# Fitting a nanobody to a Streptomyces DUF4352 protein

How does a binder grip a surface where charged side chains lie beside greasy ones and backbone groups need hydrogen-bond partners? That is the problem at this site on a DUF4352 domain-containing protein from Streptomyces. All structures and changes in binding described here come from computation, not measurement.

Target: MLVAATAGACGSSEPAPRVTVTTTQTVTAAPSSPPAQDEGVALKMGTEQTLQDDQGVTFTVQALEYQQPFKGPQPEKPDASLGGDTWATVKAKVCDGSGGPLIVDQSVWSLSYADGTSIATTGLNGGDMPKPEFPVEKTLSPGRCAAGLISFPVPGKKTPDRISYELGGSSPIEWAVRK

Starting nanobody: QVQLQESGGGLVQAGGSLRLSCAASERLSSIAIMGWFRQGPGKEREFAAAISRAGRITYYADSVKGRFTISRDNDKNTVYLQMNSLKPDDTAVYYCAAMYSLYASAMPKPSGYDYWGQGTQVTVSS

Computed backbone of the complex, before any changes:
């Protein structure tokens, strides 16, 4: 896959694409009657995505599981300043491929809701937070993976549609939340 | 398109200290790596320091290690370079830069950085 120019005559996109998505999962053939949207179909939970930058460096990313509320030992409820009333978790896995050390971090993950809102991770690890934890931030060596739980302060009465992974300057990769 | 604006440069005697600031026009938390580079008279631009989004990963050029400290305040949308024990060889224009790639091997390379500030002059007199 080559670097694809972002579409749009007067695009709001700033940087040239630095990352090309190469999927390992075959989806159904293109729809026969396209709707007005160009939003991609959300991936099935667990689907591995391969990302490749224009320097040939590769890595993979997966959302493996969503829990709301988290079903293990219960942390204290989110502080009111965080906006949610319960903790939900995403089990995430990111693996460095070849080409060099990869920085992974929680803050590129979010939850997307049908009403157009989203919830970012808090970056909180430690204490009574759900374990095993995905690193807040860590450098991986080639061939190594980071896996673990990312915690989100969510409203207990709403369920997100999608788990989103978004690097700056690129379209998000999204997995459907199973209900 | 983030805009970056450096400040805090100036004239200082050898052995002195300065703190450079880099203000970002967009949320700093959306930027994976912030870096400082410098270009001395008649020299190519060279790496000084870099810091990851959460501040847990830092990298320094050997020439500044132990003397310079990079830090990042995402709430204030500002990156800092604390420069201690300054030497005449530290005289340069200092540039702040933003990198969106997650590959750590790109952190010391100018080609890894997508956006650059205008630079601020630091002059160290003997």

Numbering is sequential along each chain, not by an antibody scheme. Mutations are always in the nanobody, whose CDR2 and CDR3 loops form the interface. Each mutant is compared with the reference, the best design so far.

## Mutant 1

How is predicted binding affected by S52P and G112I?

Very negatively. Ser52 in CDR2 hydrogen-bonds to target Glu137, and Gly112 in CDR3 grazes target Arg18. The mutant has no reliable pose. Proline lacks serine's hydroxyl and isoleucine adds bulk, so either could be responsible.

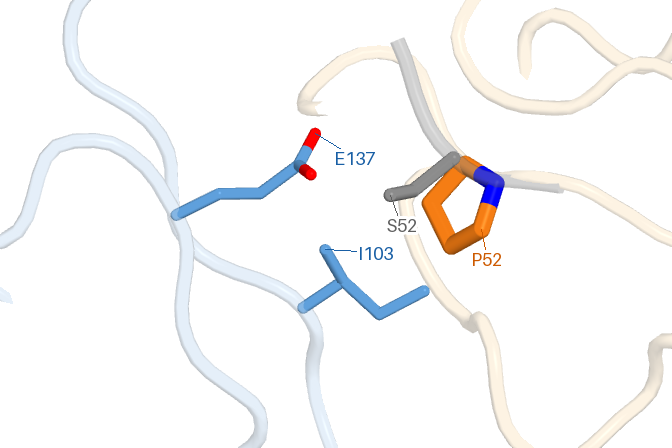
S52P overlaid on the reference pose near target Ile103 and Glu137, with the old side chain gray, the new one orange and target residues blue. These views use one predicted model apiece and draw its polar contacts as dashes; the text follows the consensus of the predictions, so the two can differ.

## Mutant 2

Up, down or flat: predicted binding after L102T and A104T?

About flat, so the reference stays. The pose shifts, but both CDR3 positions keep their backbone hydrogen bonds, to target Ile103 and Pro101 respectively. Thr102 trades packing on target Leu167 for target Leu102 and adds a hydrogen bond to the target Ile103 backbone, perhaps balancing the loss.

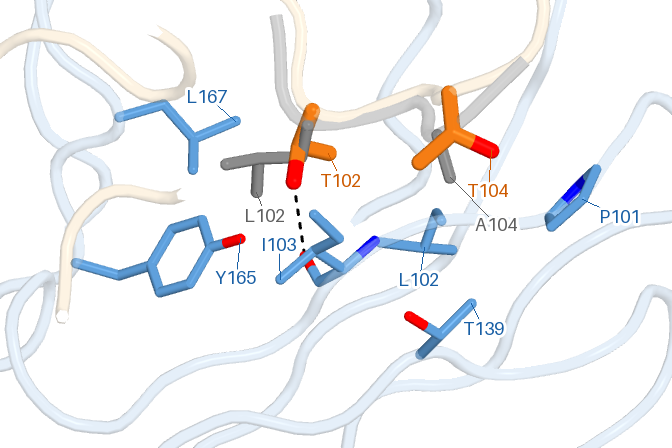
L102T and A104T beside target Pro101, Leu102, Ile103 and Leu167.

## Mutant 3

What is the predicted verdict on R53D and Y115T?

Highly detrimental. Arg53 in CDR2 forms a salt bridge with target Asp105 and hydrogen-bonds to target Ser107, while Tyr115 in CDR3 rests on target Pro15. No credible pose emerges, possibly because the new aspartate repels arginine's acidic partner.

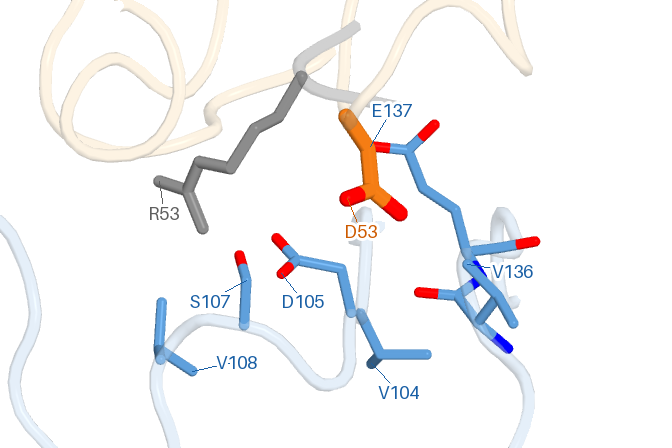
R53D overlaid on the reference pose near target Asp105, Ser107 and Glu137.

## Mutant 4

Is predicted binding better after R56N and I57R, or not?

It's much worse. In CDR2, Arg56 lies against target Val136 and Glu137, and Ile57 against target Ile103, Glu137, Lys138 and Thr139. The mutant cannot be placed with confidence. A long, charged arginine may fit isoleucine's niche poorly.

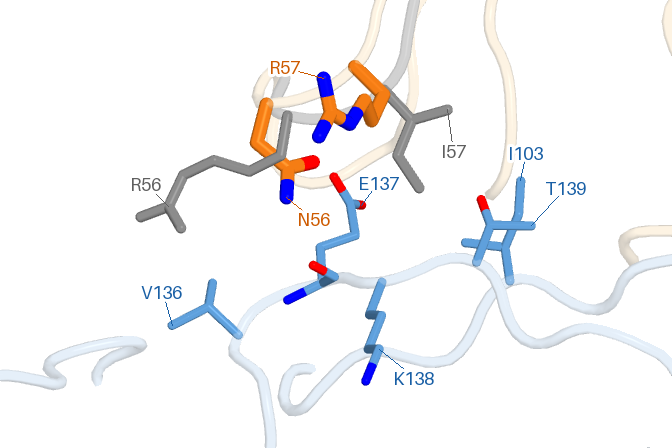
R56N and I57R overlaid on the reference pose near target Ile103, Val136 and Glu137.

## Mutant 5

Going by predicted binding, would I regret ordering I57Y with S105Y?

Probably; it falls steeply. Ile57 is nestled against the target, whereas Ser105 in CDR3 only brushes target Gly99 and Pro101. With no dependable pose to inspect, crowding by either new ring is just a guess.

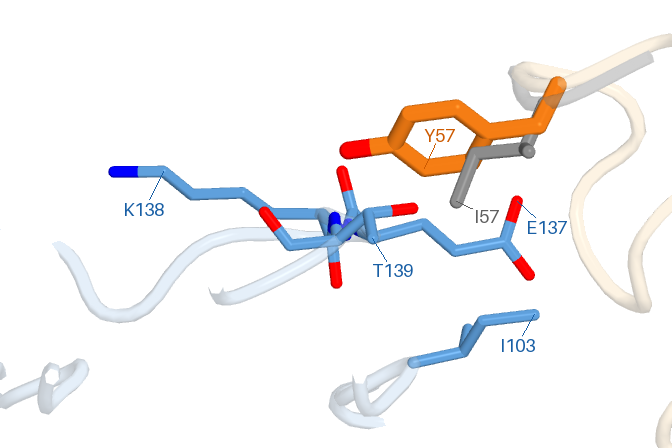
I57Y overlaid on the reference pose near target Ile103, Glu137, Lys138 and Thr139.

## Mutant 6

How do R53Y and S105L affect predicted binding?

Negatively. In a shifted pose, Tyr53 keeps the backbone hydrogen bond to target Glu137 and leans on target Ser107, but loses the salt bridge to target Asp105. Leu105 now packs against target Pro101, which apparently cannot compensate for the missing charge pair.

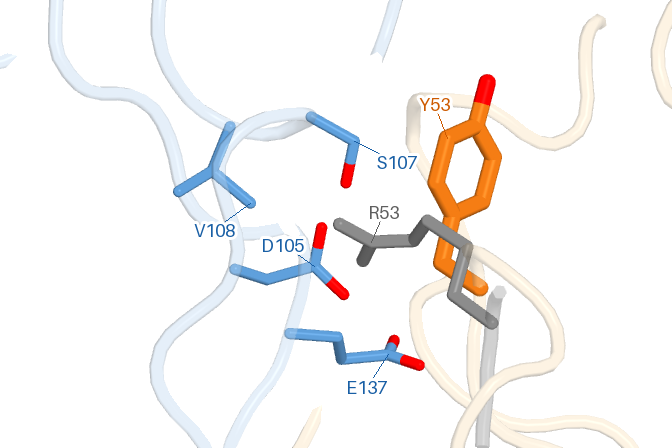
R53Y beside target Asp105, Ser107 and Glu137.

## Mutant 7

Does predicted binding go up, down or stay flat after Y100R and Y103S?

Far down. In CDR3, Tyr100 covers target Gly168, and Tyr103 meets target Val57, Phe59 and Leu102. The mutant has no trustworthy pose, and because both rings go at once, their effects cannot be separated.

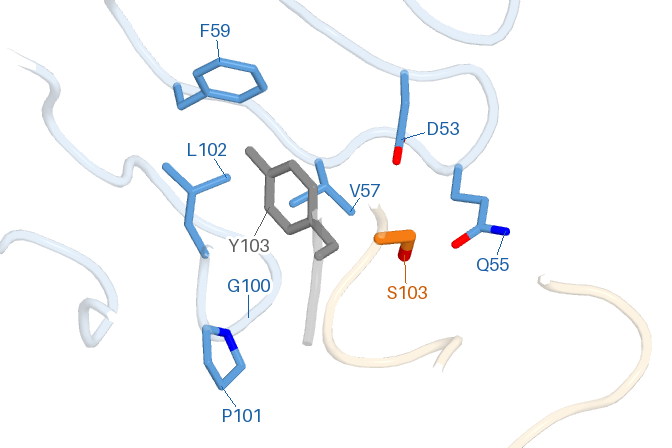
Y103S overlaid on the reference pose near target Val57, Phe59 and Leu102.

## Mutant 8

What is the predicted verdict on M99G and G112A?

Beneficial, and this mutant becomes the reference. Position 99 in CDR3 has no steady target contact before or after, and position 112 merely trades a light touch on target Arg18 for one on Gln55. The pose shifts, however, and binder Leu102 gains a backbone hydrogen bond to target Asp53 and packing against target Phe59 and Leu102. The pair may help indirectly by reseating the loop.

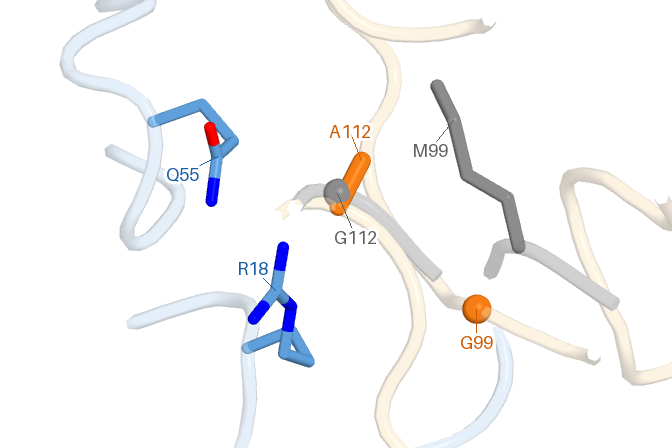
M99G and G112A with target Arg18 and Gln55.

## Mutant 9

Is binding predicted to be better after Y100F and Y103F?

No, far worse. Each ring loses only a hydroxyl, yet the pose moves. Position 100 keeps target Gly168 but loses Arg18 and Gly169, while position 103 swings from target Gln55 and Pro101 toward Phe59. Backbone hydrogen bonds from binder Gly55 to target Glu137 and from binder Leu102 to target Asp53 disappear, which may explain the drop.

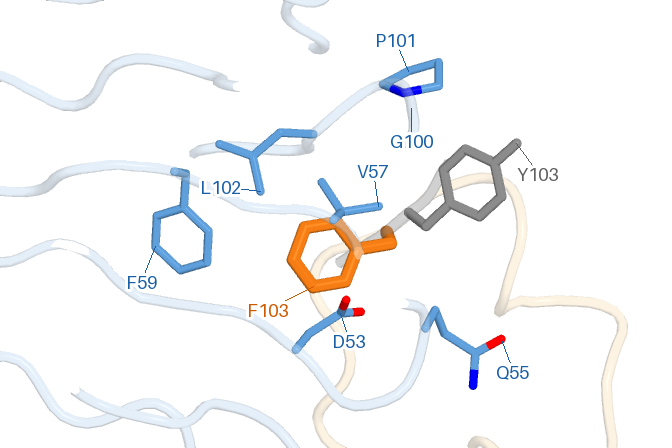
Y103F among target Asp53, Gln55, Val57 and Phe59.

## Mutant 10

Are S101R and Y103Q something I'd regret ordering?

Probably; predicted binding gets much worse. Ser101 in CDR3 skims target Arg18, Asp53 and Gln55, and Tyr103 rests on target Gln55, Val57, Gly100 and Pro101. No convincing pose is found. Arginine may be too bulky here, or repelled by target Arg18.

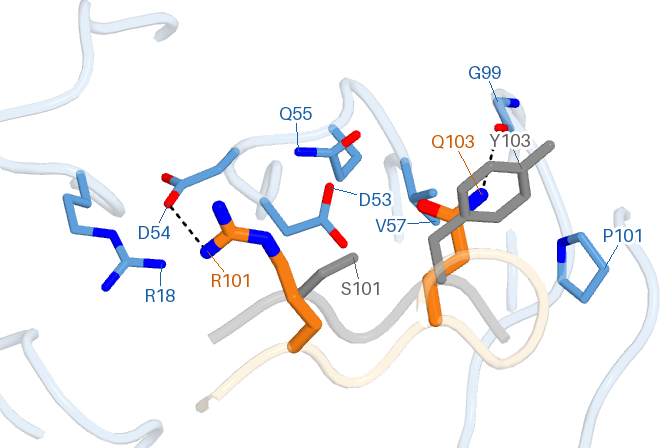
S101R and Y103Q near target Arg18, Asp53, Gln55 and Val57.

## Mutant 11

How is predicted binding affected by I57L and S105P?

Very negatively. Ile57 packs against target Ile103, Ser105 grazes target Pro101, and the mutant lacks a reliable pose. Leucine keeps the greasiness but moves the branch, while proline constrains the backbone; either might disturb the fit.

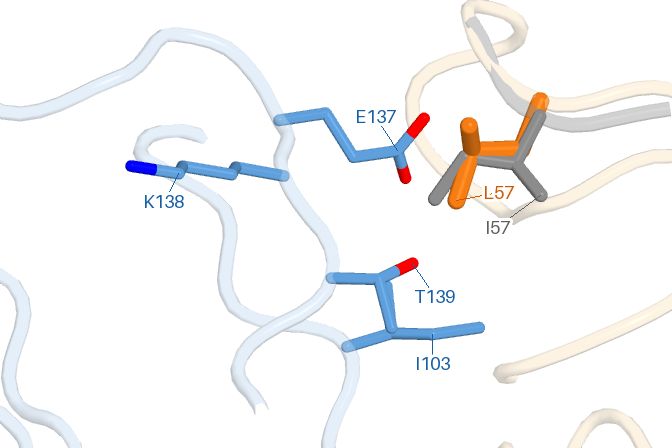
I57L overlaid on the reference pose near target Ile103, Glu137 and Thr139.

## Mutant 12

Up, down or flat: expected binding after R53E and A104N?

Sharply down. Arg53 pairs with target Asp105, and Ala104 tucks against target Pro101 and Ile103. No credible pose remains. Charge reversal is again a suspect, though asparagine also brings a polar group to a nonpolar contact.

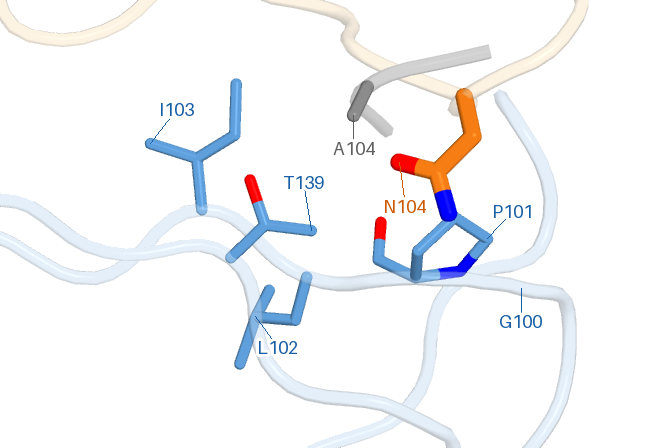
A104N overlaid on the reference pose near target Pro101, Ile103 and Thr139.

## Mutant 13

What is the predicted verdict on R56L and Y103S?

Strongly beneficial, and this mutant is the new reference. Leu56 keeps arginine's packing on target Val136 and Glu137 and its backbone hydrogen bond to the latter, so the charge seems dispensable. Ser103 only skims the surface tyrosine covered, while binder Met107 gains contact with target Ile103.

These contacts do not fully explain the gain, and neither mutation can claim it alone. Y103S also appears in mutant 7, so its partner mutation or the background evidently matters.

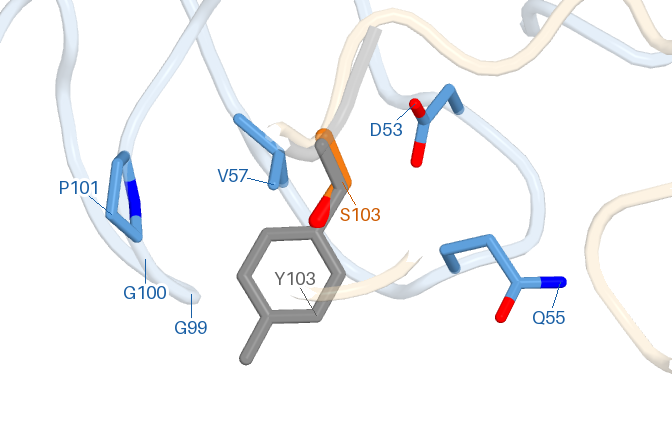
Y103S near target Asp53, Gln55, Val57 and Pro101.

## Mutant 14

Is predicted binding better after S52R and L102I, or not?

It's far worse, and the pose is different. Arg52 replaces serine's hydrogen bond with salt bridges to target Asp105 and Glu137. Ile102 meets target Val108 and Gly168, giving up leucine's bonds to target Asp53 and Ile103 and its packing on target Phe59, Leu102 and Leu167. New charge pairs seem a poor exchange for that anchor.

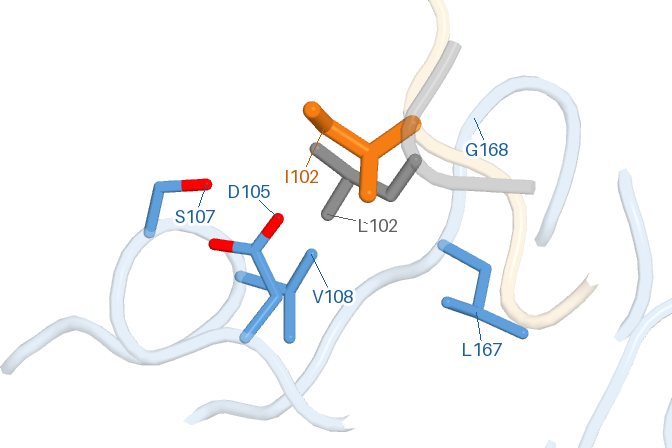
L102I near target Val108, Leu167 and Gly168, with the old binder overlaid on the new pose.

## Mutant 15

Would I regret ordering A104N with S105G?

Probably; predicted binding drops steeply. Asn104 keeps the backbone bond to target Pro101 and adds a hydrogen bond to target Thr139, but stops packing on that proline. Gly105, like serine, hardly touches the target, and binder Met107 loses target Ile103. Lost packing or a looser loop may outweigh the extra bond.

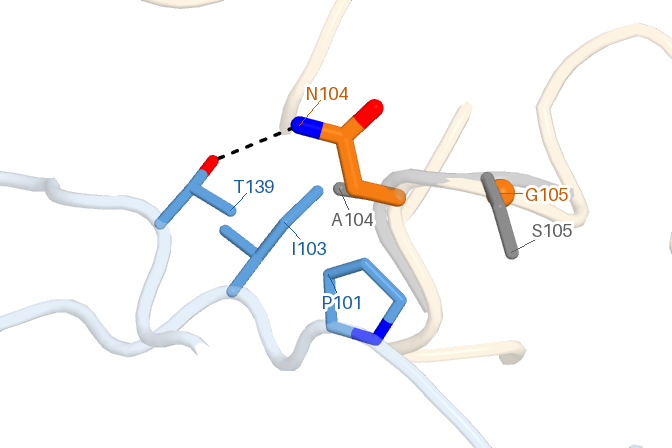
A104N and S105G near target Pro101, Ile103 and Thr139.

## Mutant 16

How do A112T and D114A affect predicted binding?

Very negatively. In the reference, Ala112 packs on target Gln55 and bonds through its backbone to target Arg18, which also forms a salt bridge with binder Asp114. In the shifted pose, Thr112 only brushes target Gln55 and Ala114 has no steady contact. Binder Tyr100 also leaves target Arg18, so losing this network is a likely cause.

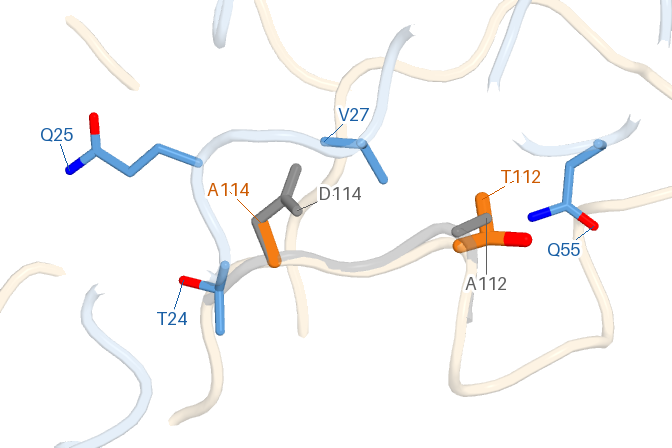
A112T and D114A near target Thr24, Gln25, Val27 and Gln55, with the old binder overlaid on the new pose.

## Mutant 17

Up, down or flat: predicted binding after R53W and L102A?

Far down, with no dependable pose. Tryptophan cannot replace Arg53's salt bridge to target Asp105, and alanine is probably too short to cover target Phe59, Leu102 and Leu167 as leucine does. Both loops may lose their footing.

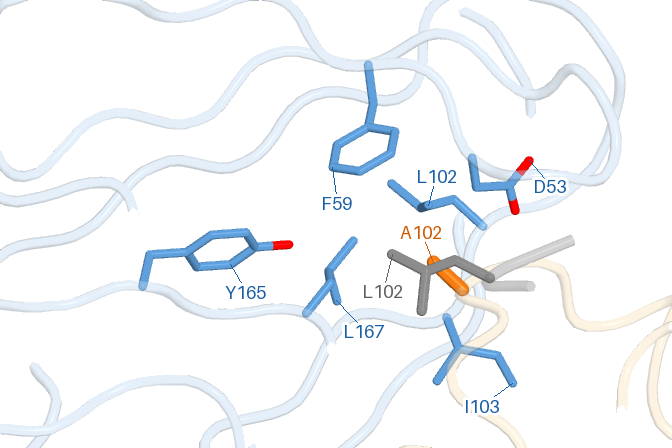
L102A near target Phe59, Leu102, Ile103 and Leu167.

## Mutant 18

What is the predicted verdict on S103D and A104L?

Highly detrimental. Ser103 grazes target Asp53, Ala104 fits against target Pro101 and Ile103, and the mutant cannot be placed reliably. Aspartate may repel the nearby acid, and leucine may overfill alanine's space.

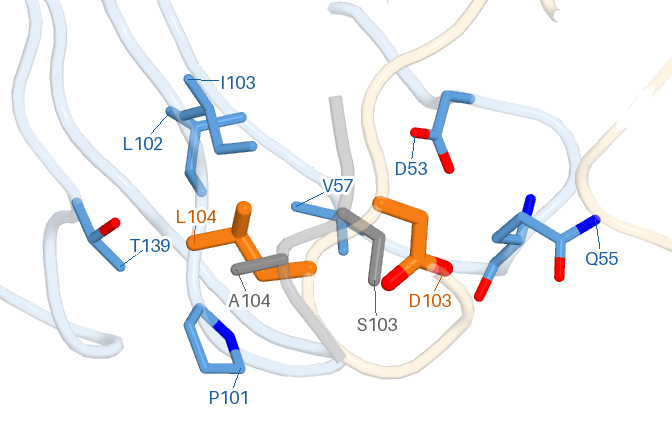
S103D and A104L overlaid on the reference pose near target Asp53, Pro101 and Ile103.

## What this target wants

The best design is mutant 13, carrying R56L, M99G, Y103S and G112A. It is predicted to bind far better than the start, with a confidently modelled interface.

Final nanobody: QVQLQESGGGLVQAGGSLRLSCAASERLSSIAIMGWFRQGPGKEREFAAAISRAGLITYYADSVKGRFTISRDNDKNTVYLQMNSLKPDDTAVYYCAAGYSLSASAMPKPSAYDYWGQGTQVTVSS

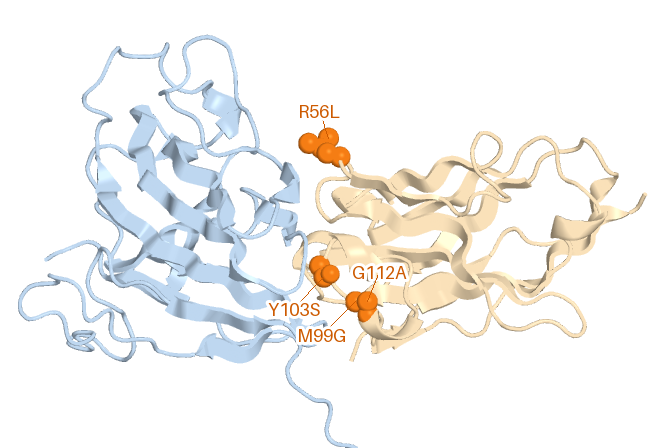
The final complex, with the target pale blue, the binder pale orange and the changed side chains as orange spheres.

Because mutations come in pairs, preferences at single positions are inferences. In CDR2, the predictions favor Ser52 and the backbone of residues 53, 54 and 56 bonding to target Glu137. They also favor a positive Arg53 facing target Asp105, a nonpolar Leu56 on target Val136 and a branched Ile57 against target Ile103.

In CDR3, they favor backbone pairing from positions 102 and 104 to target Ile103 and Pro101, with leucine and alanine supplying the packing, although threonines at both are tolerated in the starting design. Tyr100, Ala112 and the acidic Asp114 gather around target Arg18, and small residues at 99 and 103 accompany the gains.

The predictions argue against acidic or aromatic residues at 53, replacing Ile57, putting asparagine or leucine at 104, and adding salt bridges or hydrogen bonds at the expense of the existing fit.